The target is an RNA polymerase sigma-70 region 4 domain-containing protein from Enterococcaceae, and the sequence here may be just one domain of it. The site is mostly helical, with a few loop residues, and mixes hydrophobic and polar side chains. The binder is an antibody Fv. All the structures and binding outcomes below come from computational prediction, not from measurement.

Target sequence: MLKDNGRYSLSEIEFCLKNKSVLQQRAEATGNMSATVETVIDAENCLSKANLTANQSVVLQLRWLYNFTLKECGNILGVSVEAVRQSENSAKIKIQKVLDVWNEELLING

Starting Fv: VH: QVQLKESGPGLVAPSQSLSITCTVSGFSLTDYDVHWVRQPPGKGLEWLGVIEGDGSTDYNSALMSRLSINRDNSKSQVFLKLNSLQTDDTAIYYCARDQGWPQNLLSYWGQGTLVTVSA VL: DIQMTQSPASLSASVGETVTITCRASENILDFLAWYQHKQGKSPQLLVYNADNLAEGVPSRFSGSGSGTQFSLKINSLQPEDFGSYYCQHHLLYPFTFGGGTKLEIK

This is the structural model for those sequences.
């Protein structure tokens, strides 16, 4: 679920995914799982609806979940740094389109 | 709910072409990738190819000269075509949708359709 | 193309035993490795993704491990419903490839 103000930004989605492991460990250790789990679930649902290509999705996993640099991703995937950057940027545009729809729906319904 | 269902010819002669239709419901073909997988009798699973939400395709390298994947978004249908059939193309053919995120995981499968290539 | 080599090709075990199936990639695929279960007469089902993440609804007696080029699927306390075939598949880059499969038979 989104927060009460009803808006997620792209940077919040990126933050949740980059910090998923830490956020989940903290929630388990404290036993207060509900809000943290919902935020990570919302971020992952956003990515599921973003219609990422296979390459875009792998790039975001390497960059956001595994915290590899652009150069490291390029070496892993056999492409240039510029290709990795462009793939990540294209993925961000698709994610933003999902957020724009979700945020508009919240304003209308909320 | 997400559903996929394959429909094929059952029996086809060698040297002819195979056409299989995957009819989907519960999602838009422009939002998700659809993959094709087959299993010959007594053998393992073989990935055939994919059509992505943007319409781009990728294929199994050994089959790409004979294989094409197309779709009709307005009918919610994906089509597999395999030319120049041989008897070892006999298999159960499946279509499957990816999970979205994390991607490239075949989480939704049709029931499969048996195609027999026999003279 | 990345080739997946799976062993053993077949395996017999008794209910309650622990079994391990292995998969080797011809190239480094990091942890982009999935395991599927395929029972005769049914569609394949995803068990594990990214090497060690259980798919939703999969019993905890299944576990995956490995990275790079070597991976394993472990089934603890084997149950009658676990017989069937198991396939690894890399999901890093197209074209995807499956391992040759392991047929698990219950004694």
């Amino acid at each position: 679920m989104l927060k009460d103000n009803g808006r997620y930004s792209l940077s919040e989605i990126e933050f949740c995914l980059k910090n998923k492991s830490v956020l989940q460990q903290r929630a388990e250790a404290t036993g207060n799982m509900s809000a943290t789990v919902e935020t990570v679930i919302d971020a992952e649902n956003c990515l599921s609806k973003a219609n990422l290509t296979a390459n875009q999705s792998v790039v975001l996993q390497l960059r956001w979940l595994y915290n590899f640099t652009l150069k490291e991703c390029g070496n892993i995937l056999g492409v240039s740094v510029e290709a990795v950057r462009q793939s990540e940027n294209s993925a961000k545009i698709k994610i933003q389109k999902v957020l724009d729809v979700w945020n508009e729906e919240l304003l209308i319904n909320g | 709910q997400v559903q996929l269902k394959e429909s094929g010819p059952g029996l086809v002669a060698p040297s002819q072409s195979l056409s299989i239709t995957c009819t989907v419901s519960g999602f838009s073909l422009t939002d998700y990738d659809v993959h094709w997988v087959r299993q010959p009798p007594g053998k393992g699973l073989e990935w055939l190819g994919v059509i992505e939400g943007d319409g781009s395709t990728d294929y199994n390298s050994a089959l790409m000269s004979r294989l094409s994947i197309n779709r009709d978004n307005s009918k919610s249908q994906v089509f597999l075509k395999l030319n120049s059939l041989q008897t070892d193309d006999t298999a159960i053919y499946y279509c499957a949708r990816d999970q979205g995120w994390p991607q490239n995981l075949l989480s939704y499968w049709g029931q499969g359709t048996l195609v027999t290539v026999s003279a | 193309d990345i080739q997946m080599t799976q062993s053993p090709a077949s395996l017999s075990a008794s209910v309650g035993e622990t079994v391990t199936i292995t998969c080797r990639a011809s190239e480094n695929i990091l942890d982009f490795l999935a395991w599927y279960q395929h029972k005769q007469g049914k569609s394949p089902q995803l068990l594990v993704y990214n090497a060690d993440n259980l798919a939703e609804g999969v019993p905890s007696r299944f576990s995956g491990s490995g990275s790079g080029t070597q991976f394993s699927l472990k089934i603890n306390s084997l149950q009658p419903e676990d017989f069937g075939s198991y396939y690894c598949q890399h999901h890093l880059l197209y074209p995807f490839t499956f391992g040759g499969g392991t047929k698990l038979e219950i004694k």

Numbering is sequential along each chain rather than following an antibody scheme, and binder residues are marked heavy or light. Each candidate is compared with the parent sequence, meaning the best design at that point.

The first candidate swaps W to G at heavy position 101, in CDR-H3, and here the swap sharply lowers predicted binding. In the parent sequence, this tryptophan lies against target E44, L47, L52, S57, L60, Q61 and L65, a leucine-rich patch well suited to a broad, mostly nonpolar ring. Glycine has no side chain to cover that surface, and the variant cannot be placed reliably on the target.

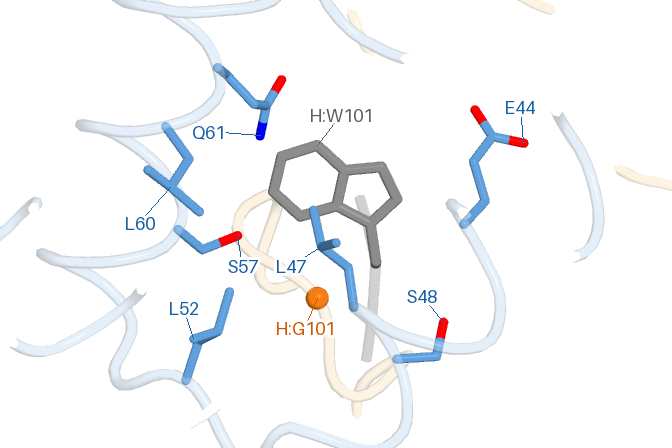
W to G at heavy position 101, laid onto the earlier pose, with the old side chain gray, the new residue orange, and target residues including L47, L52 and L60 blue. These views use one predicted model apiece and draw its polar contacts as dashes; a bond that most other predictions lack is treated as absent in the text.

Next, W to S at heavy position 101 is evaluated for its effect on binding, and the prediction is strongly unfavorable. No dependable pose emerges, so there are no new contacts to inspect. Serine can form hydrogen bonds, but it is probably too small and polar to replace an indole among leucines.

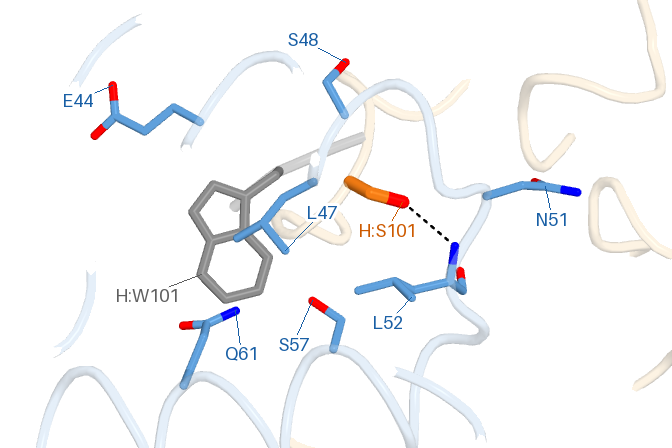
W to S at heavy position 101, with target residues including E44, L47, L52 and S57.

Should the binder carry W to L at heavy position 101, its affinity is expected to fall steeply. The tryptophan's contacts again give way to an uncertain placement. Since leucine is itself hydrophobic, the inference is that this patch also rewards size and a flat shape. The starting Fv remains the parent sequence.

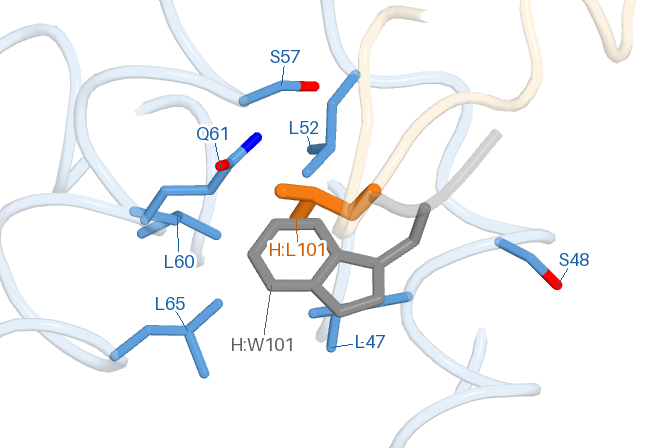
W to L at heavy position 101, near target L47, L52, L60 and L65.

With G to S at heavy position 100, predicted affinity increases relative to the parent sequence. The glycine only grazes target S57, whereas the serine makes a hydrogen bond to the backbone of target S48. A small hydroxyl plausibly adds a polar attachment without crowding the neighboring tryptophan, and replacing glycine may also steady CDR-H3. This swap is carried forward.

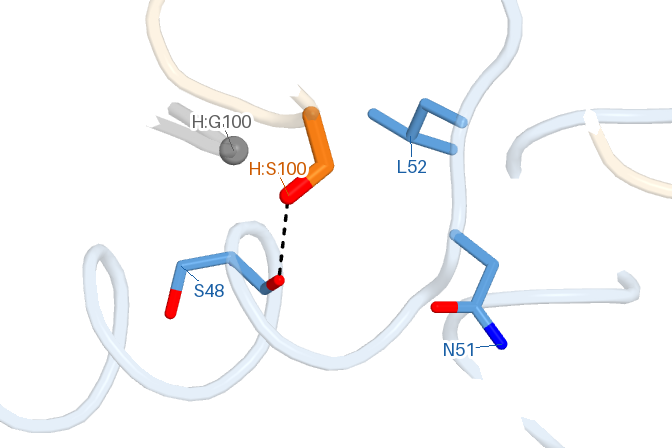
G to S at heavy position 100, with target S48, N51 and L52.

In the variant with P to D at heavy position 102, modelled recognition of the target is much poorer than in the parent sequence. The proline's backbone hydrogen-bonds to target Q61, while the aspartate variant has no trustworthy pose. Aspartate has a backbone carbonyl too, so the likelier problems are the added charge or the loss of the ring that restrains the loop. Proline stays.

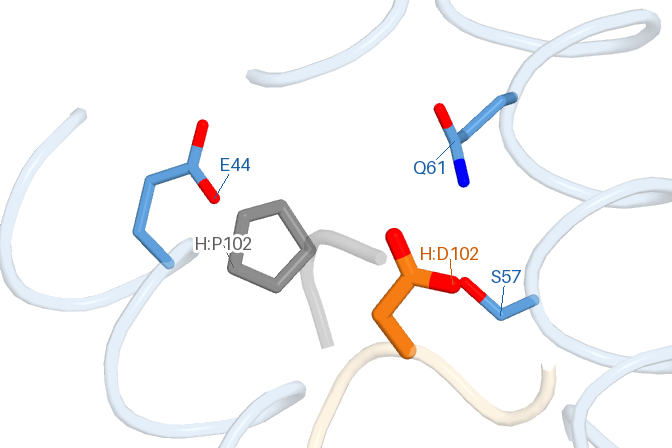
P to D at heavy position 102, laid onto the earlier pose, with target E44, S57 and Q61.

W to G at heavy position 101 now comes up alongside heavy S100, and here it greatly lowers computed binding. In this parent sequence the tryptophan hydrogen-bonds to target E44 while resting against L47, L52, S57, L60, Q61 and L65. With glycine, no convincing complex forms, so the neighboring serine apparently cannot make up for the missing ring.

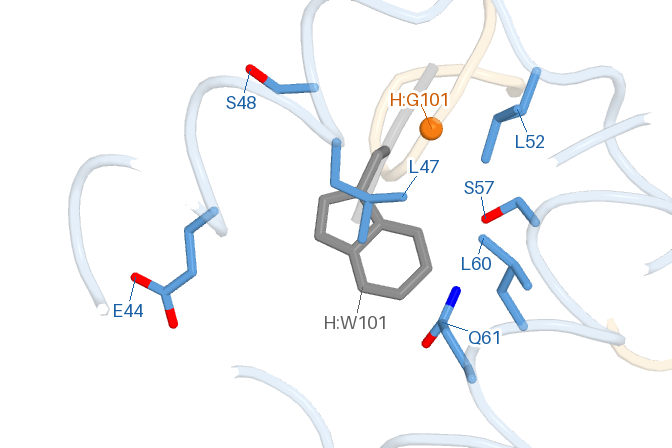
W to G at heavy position 101, with target residues including E44, L47, S57 and Q61.

For W to F at heavy position 101, the predicted effect on binding is unfavorable. Phenylalanine does hold a pose, touching target L47, S48, L52, S57 and Q61, and heavy S100 gains packing against target S48. However, the hydrogen bond to target E44 is gone, as are the contacts with L60 and L65. The drop is milder than for the nonaromatic replacements, which suggests that a flat ring does part of the job and that the indole's reach and NH add more. Tryptophan is kept.

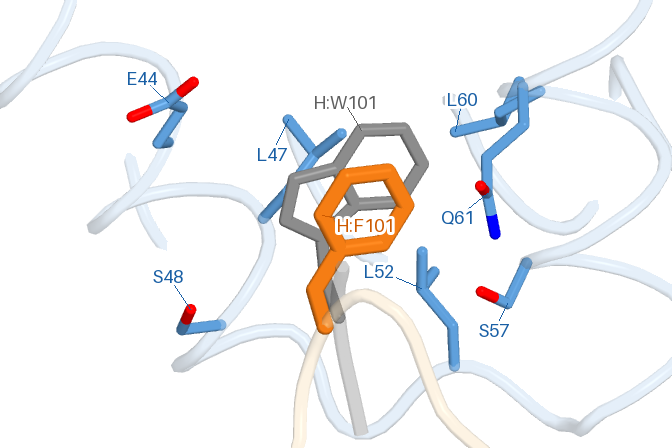
W to F at heavy position 101, among target E44, L47, S48, L52 and Q61.

Should the binder carry N to I at heavy position 104, further along CDR-H3, its affinity is predicted to hold about steady. Asparagine touches target A54 and hydrogen-bonds to its backbone, while isoleucine keeps only the packing. Either that bond is worth little or the extra nonpolar surface offsets its loss. The parent sequence is unchanged.

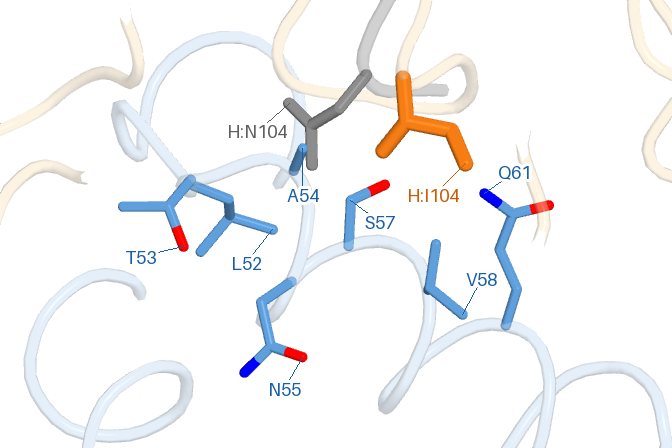
N to I at heavy position 104, with target residues including T53, A54, N55 and V58.

With N to M at heavy position 104, computed affinity roughly matches that of the parent sequence. Methionine also gives up the backbone hydrogen bond and stays against target A54, and elsewhere light D31 gains packing on target Y66. The position seems tolerant of quite different side chains, but the swap brings no clear gain and is not adopted.

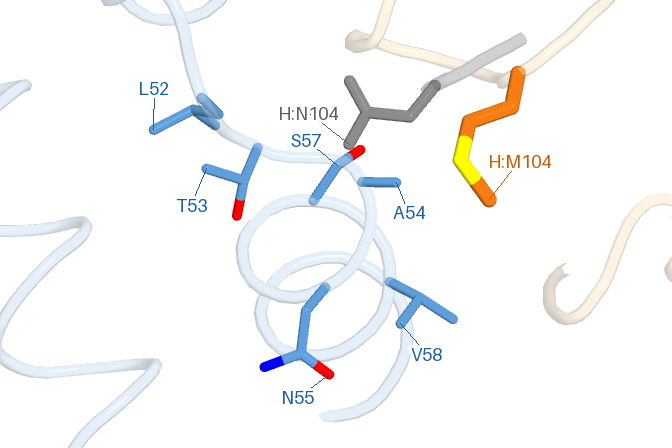
N to M at heavy position 104, near target T53, A54, S57 and V58.

In the candidate with W to Q at heavy position 101, predicted recognition is far poorer than in the parent sequence. Glutamine could in principle donate a hydrogen bond to target E44, as the tryptophan does, yet no reliable pose is found. A donor without the broad ring to cover the target's leucines appears insufficient.

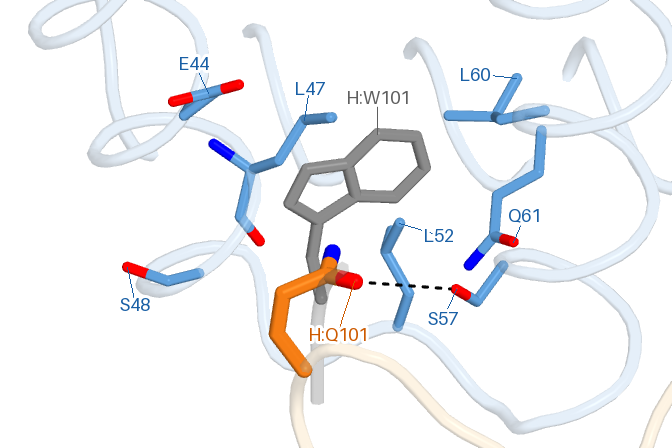
W to Q at heavy position 101, with target residues including E44, L47, L52 and L60.

The next candidate combines W to G at heavy position 101 with N to I at heavy position 104, and here the pair lowers predicted binding severely. It removes both the indole from the leucine patch and the amide that bonds to target A54, and the placement is too uncertain to read new contacts. On this same parent sequence the glycine alone is very damaging and the isoleucine alone is neutral, so the glycine is the likely cause.

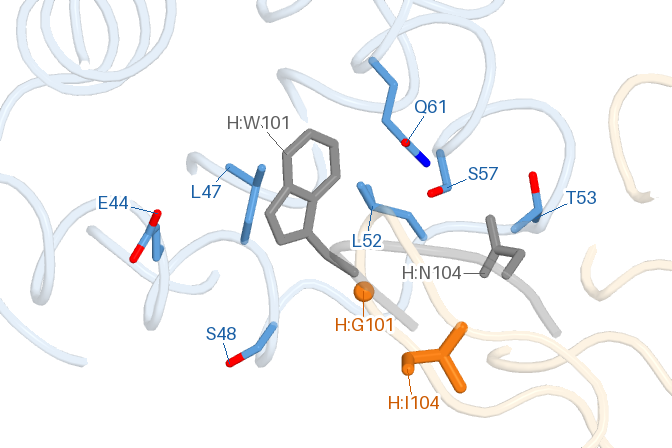
W to G at heavy position 101 and N to I at heavy position 104, with target residues including E44, L47, T53 and Q61.

E to S at heavy position 52, in CDR-H2, is evaluated together with L to Y at light position 30, in CDR-L1, and the computed call is unfavorable. The glutamate only brushes target N55, and the serine makes no lasting contact. The light-chain leucine sits against target Y66, while the larger tyrosine also reaches F68 and I76. The contacts don't explain the decline, and neither swap is tested alone. Both are set aside.

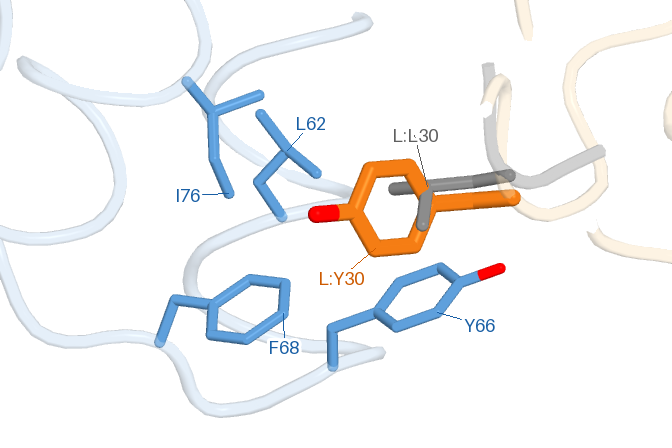
L to Y at light position 30, with target L62, Y66, F68 and I76.

Should the binder carry L to R at light position 93, in CDR-L3, its affinity is expected to rise. Leucine rests against target L77, and arginine preserves that contact while adding a hydrogen bond to the backbone of target I76. Arginine probably suits this spot because its hydrocarbon stem can stand in for leucine while its tip donates to a carbonyl. The swap joins the parent sequence.

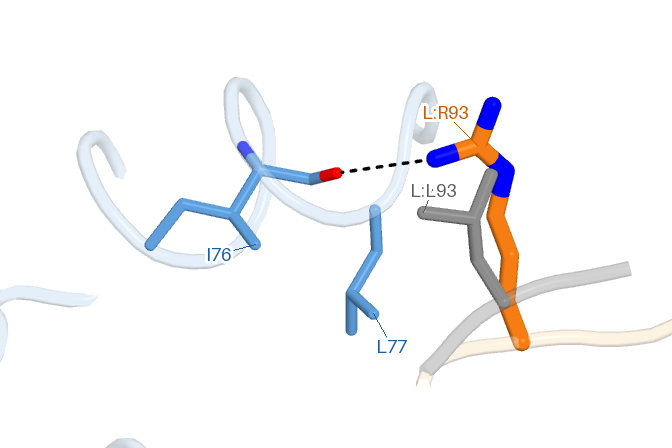
L to R at light position 93, with target I76 and L77.

With E to S at heavy position 52 and G to S at heavy position 53, modelled affinity increases over the parent sequence. Heavy E52, which in this parent lies against target T53, becomes a serine that only skims it. Heavy G53 has no consistent contact, whereas its replacement lightly touches target N51, T53 and K94. Light Y94 also gains packing against target N55. Such faint local contacts suggest a subtle reseating of the Fv, and the credit cannot be divided between the swaps. Both are carried forward.

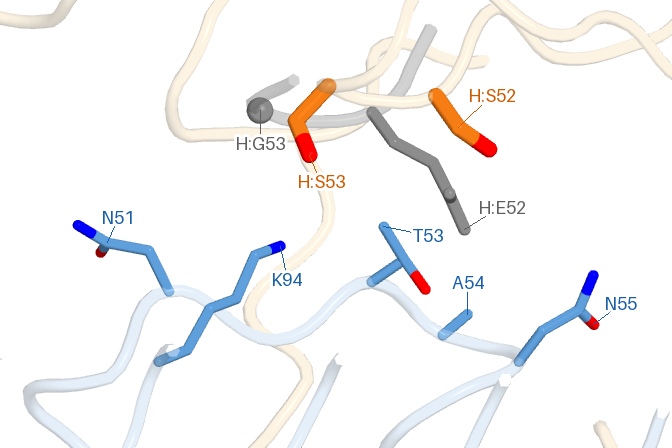
E to S at heavy position 52 and G to S at heavy position 53, with target N51, T53, A54, N55 and K94.

In the variant with W to G at heavy position 101 and L to Y at light position 30, predicted recognition is poorer than in the parent sequence. The tryptophan's bond to target E44 and its packing on L47, S48, S57, L60 and Q61 are replaced by just a hydrogen bond from the glycine backbone to S57. Heavy S100 loses its own backbone bond to that residue. Light Y30 again extends beyond target Y66 to F68 and I76. Losing the indole is the probable cost, though the swaps are not separated on this parent, and neither is kept.

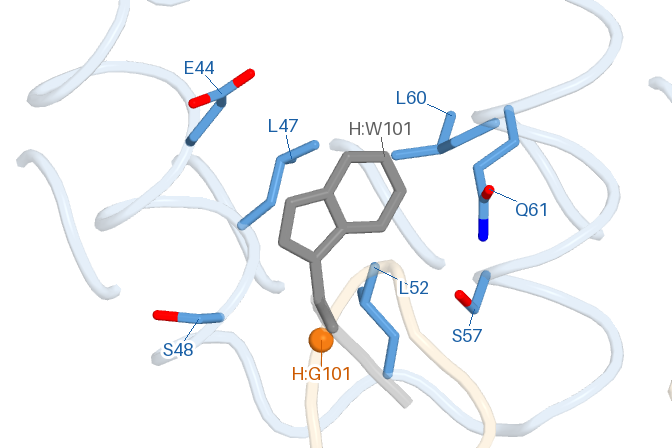
W to G at heavy position 101, with target residues including E44, S48, S57 and Q61.

The best design overall therefore carries E to S at heavy position 52, G to S at heavy positions 53 and 100, and L to R at light position 93. It is predicted to bind far better than the starting Fv, with a confidently modelled interface.

Final Fv: VH: QVQLKESGPGLVAPSQSLSITCTVSGFSLTDYDVHWVRQPPGKGLEWLGVISSDGSTDYNSALMSRLSINRDNSKSQVFLKLNSLQTDDTAIYYCARDQSWPQNLLSYWGQGTLVTVSA VL: DIQMTQSPASLSASVGETVTITCRASENILDFLAWYQHKQGKSPQLLVYNADNLAEGVPSRFSGSGSGTQFSLKINSLQPEDFGSYYCQHHLRYPFTFGGGTKLEIK

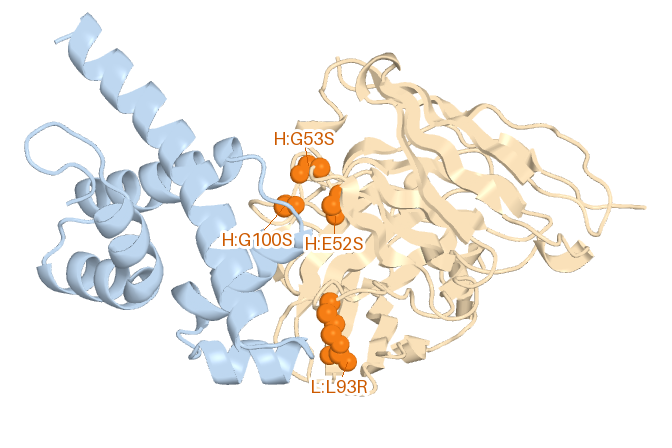
The whole final complex, with the target pale blue, the binder pale orange, and the side chains that differ from the start as orange spheres.

Above all, the predictions favor tryptophan at heavy position 101, covering the patch around target L47 and L60 and hydrogen-bonding to E44. Beside it they prefer proline over aspartate at heavy 102, and a small hydroxyl at heavy 100, which in the final model bonds to the backbone of target L52. They also favor the serine pair at heavy 52 and 53, and arginine at light 93 for combined packing and hydrogen bonding at target I76 and L77.

The rest of the modelled interface includes heavy D31, Y32 and D33 along target N51 to A54, light F32 against target V58, Q61, L62 and Y66, and hydrogen bonds from light D31 and N50 to target Y66 and Q61, respectively. None of these is varied, so their preferences are unknown. Heavy 104 accepts asparagine, isoleucine or methionine about equally. The predictions argue against shrinking heavy W101, even to phenylalanine, and give no support to tyrosine at light 30, which touches more of the target but appears only in pairs that fare worse.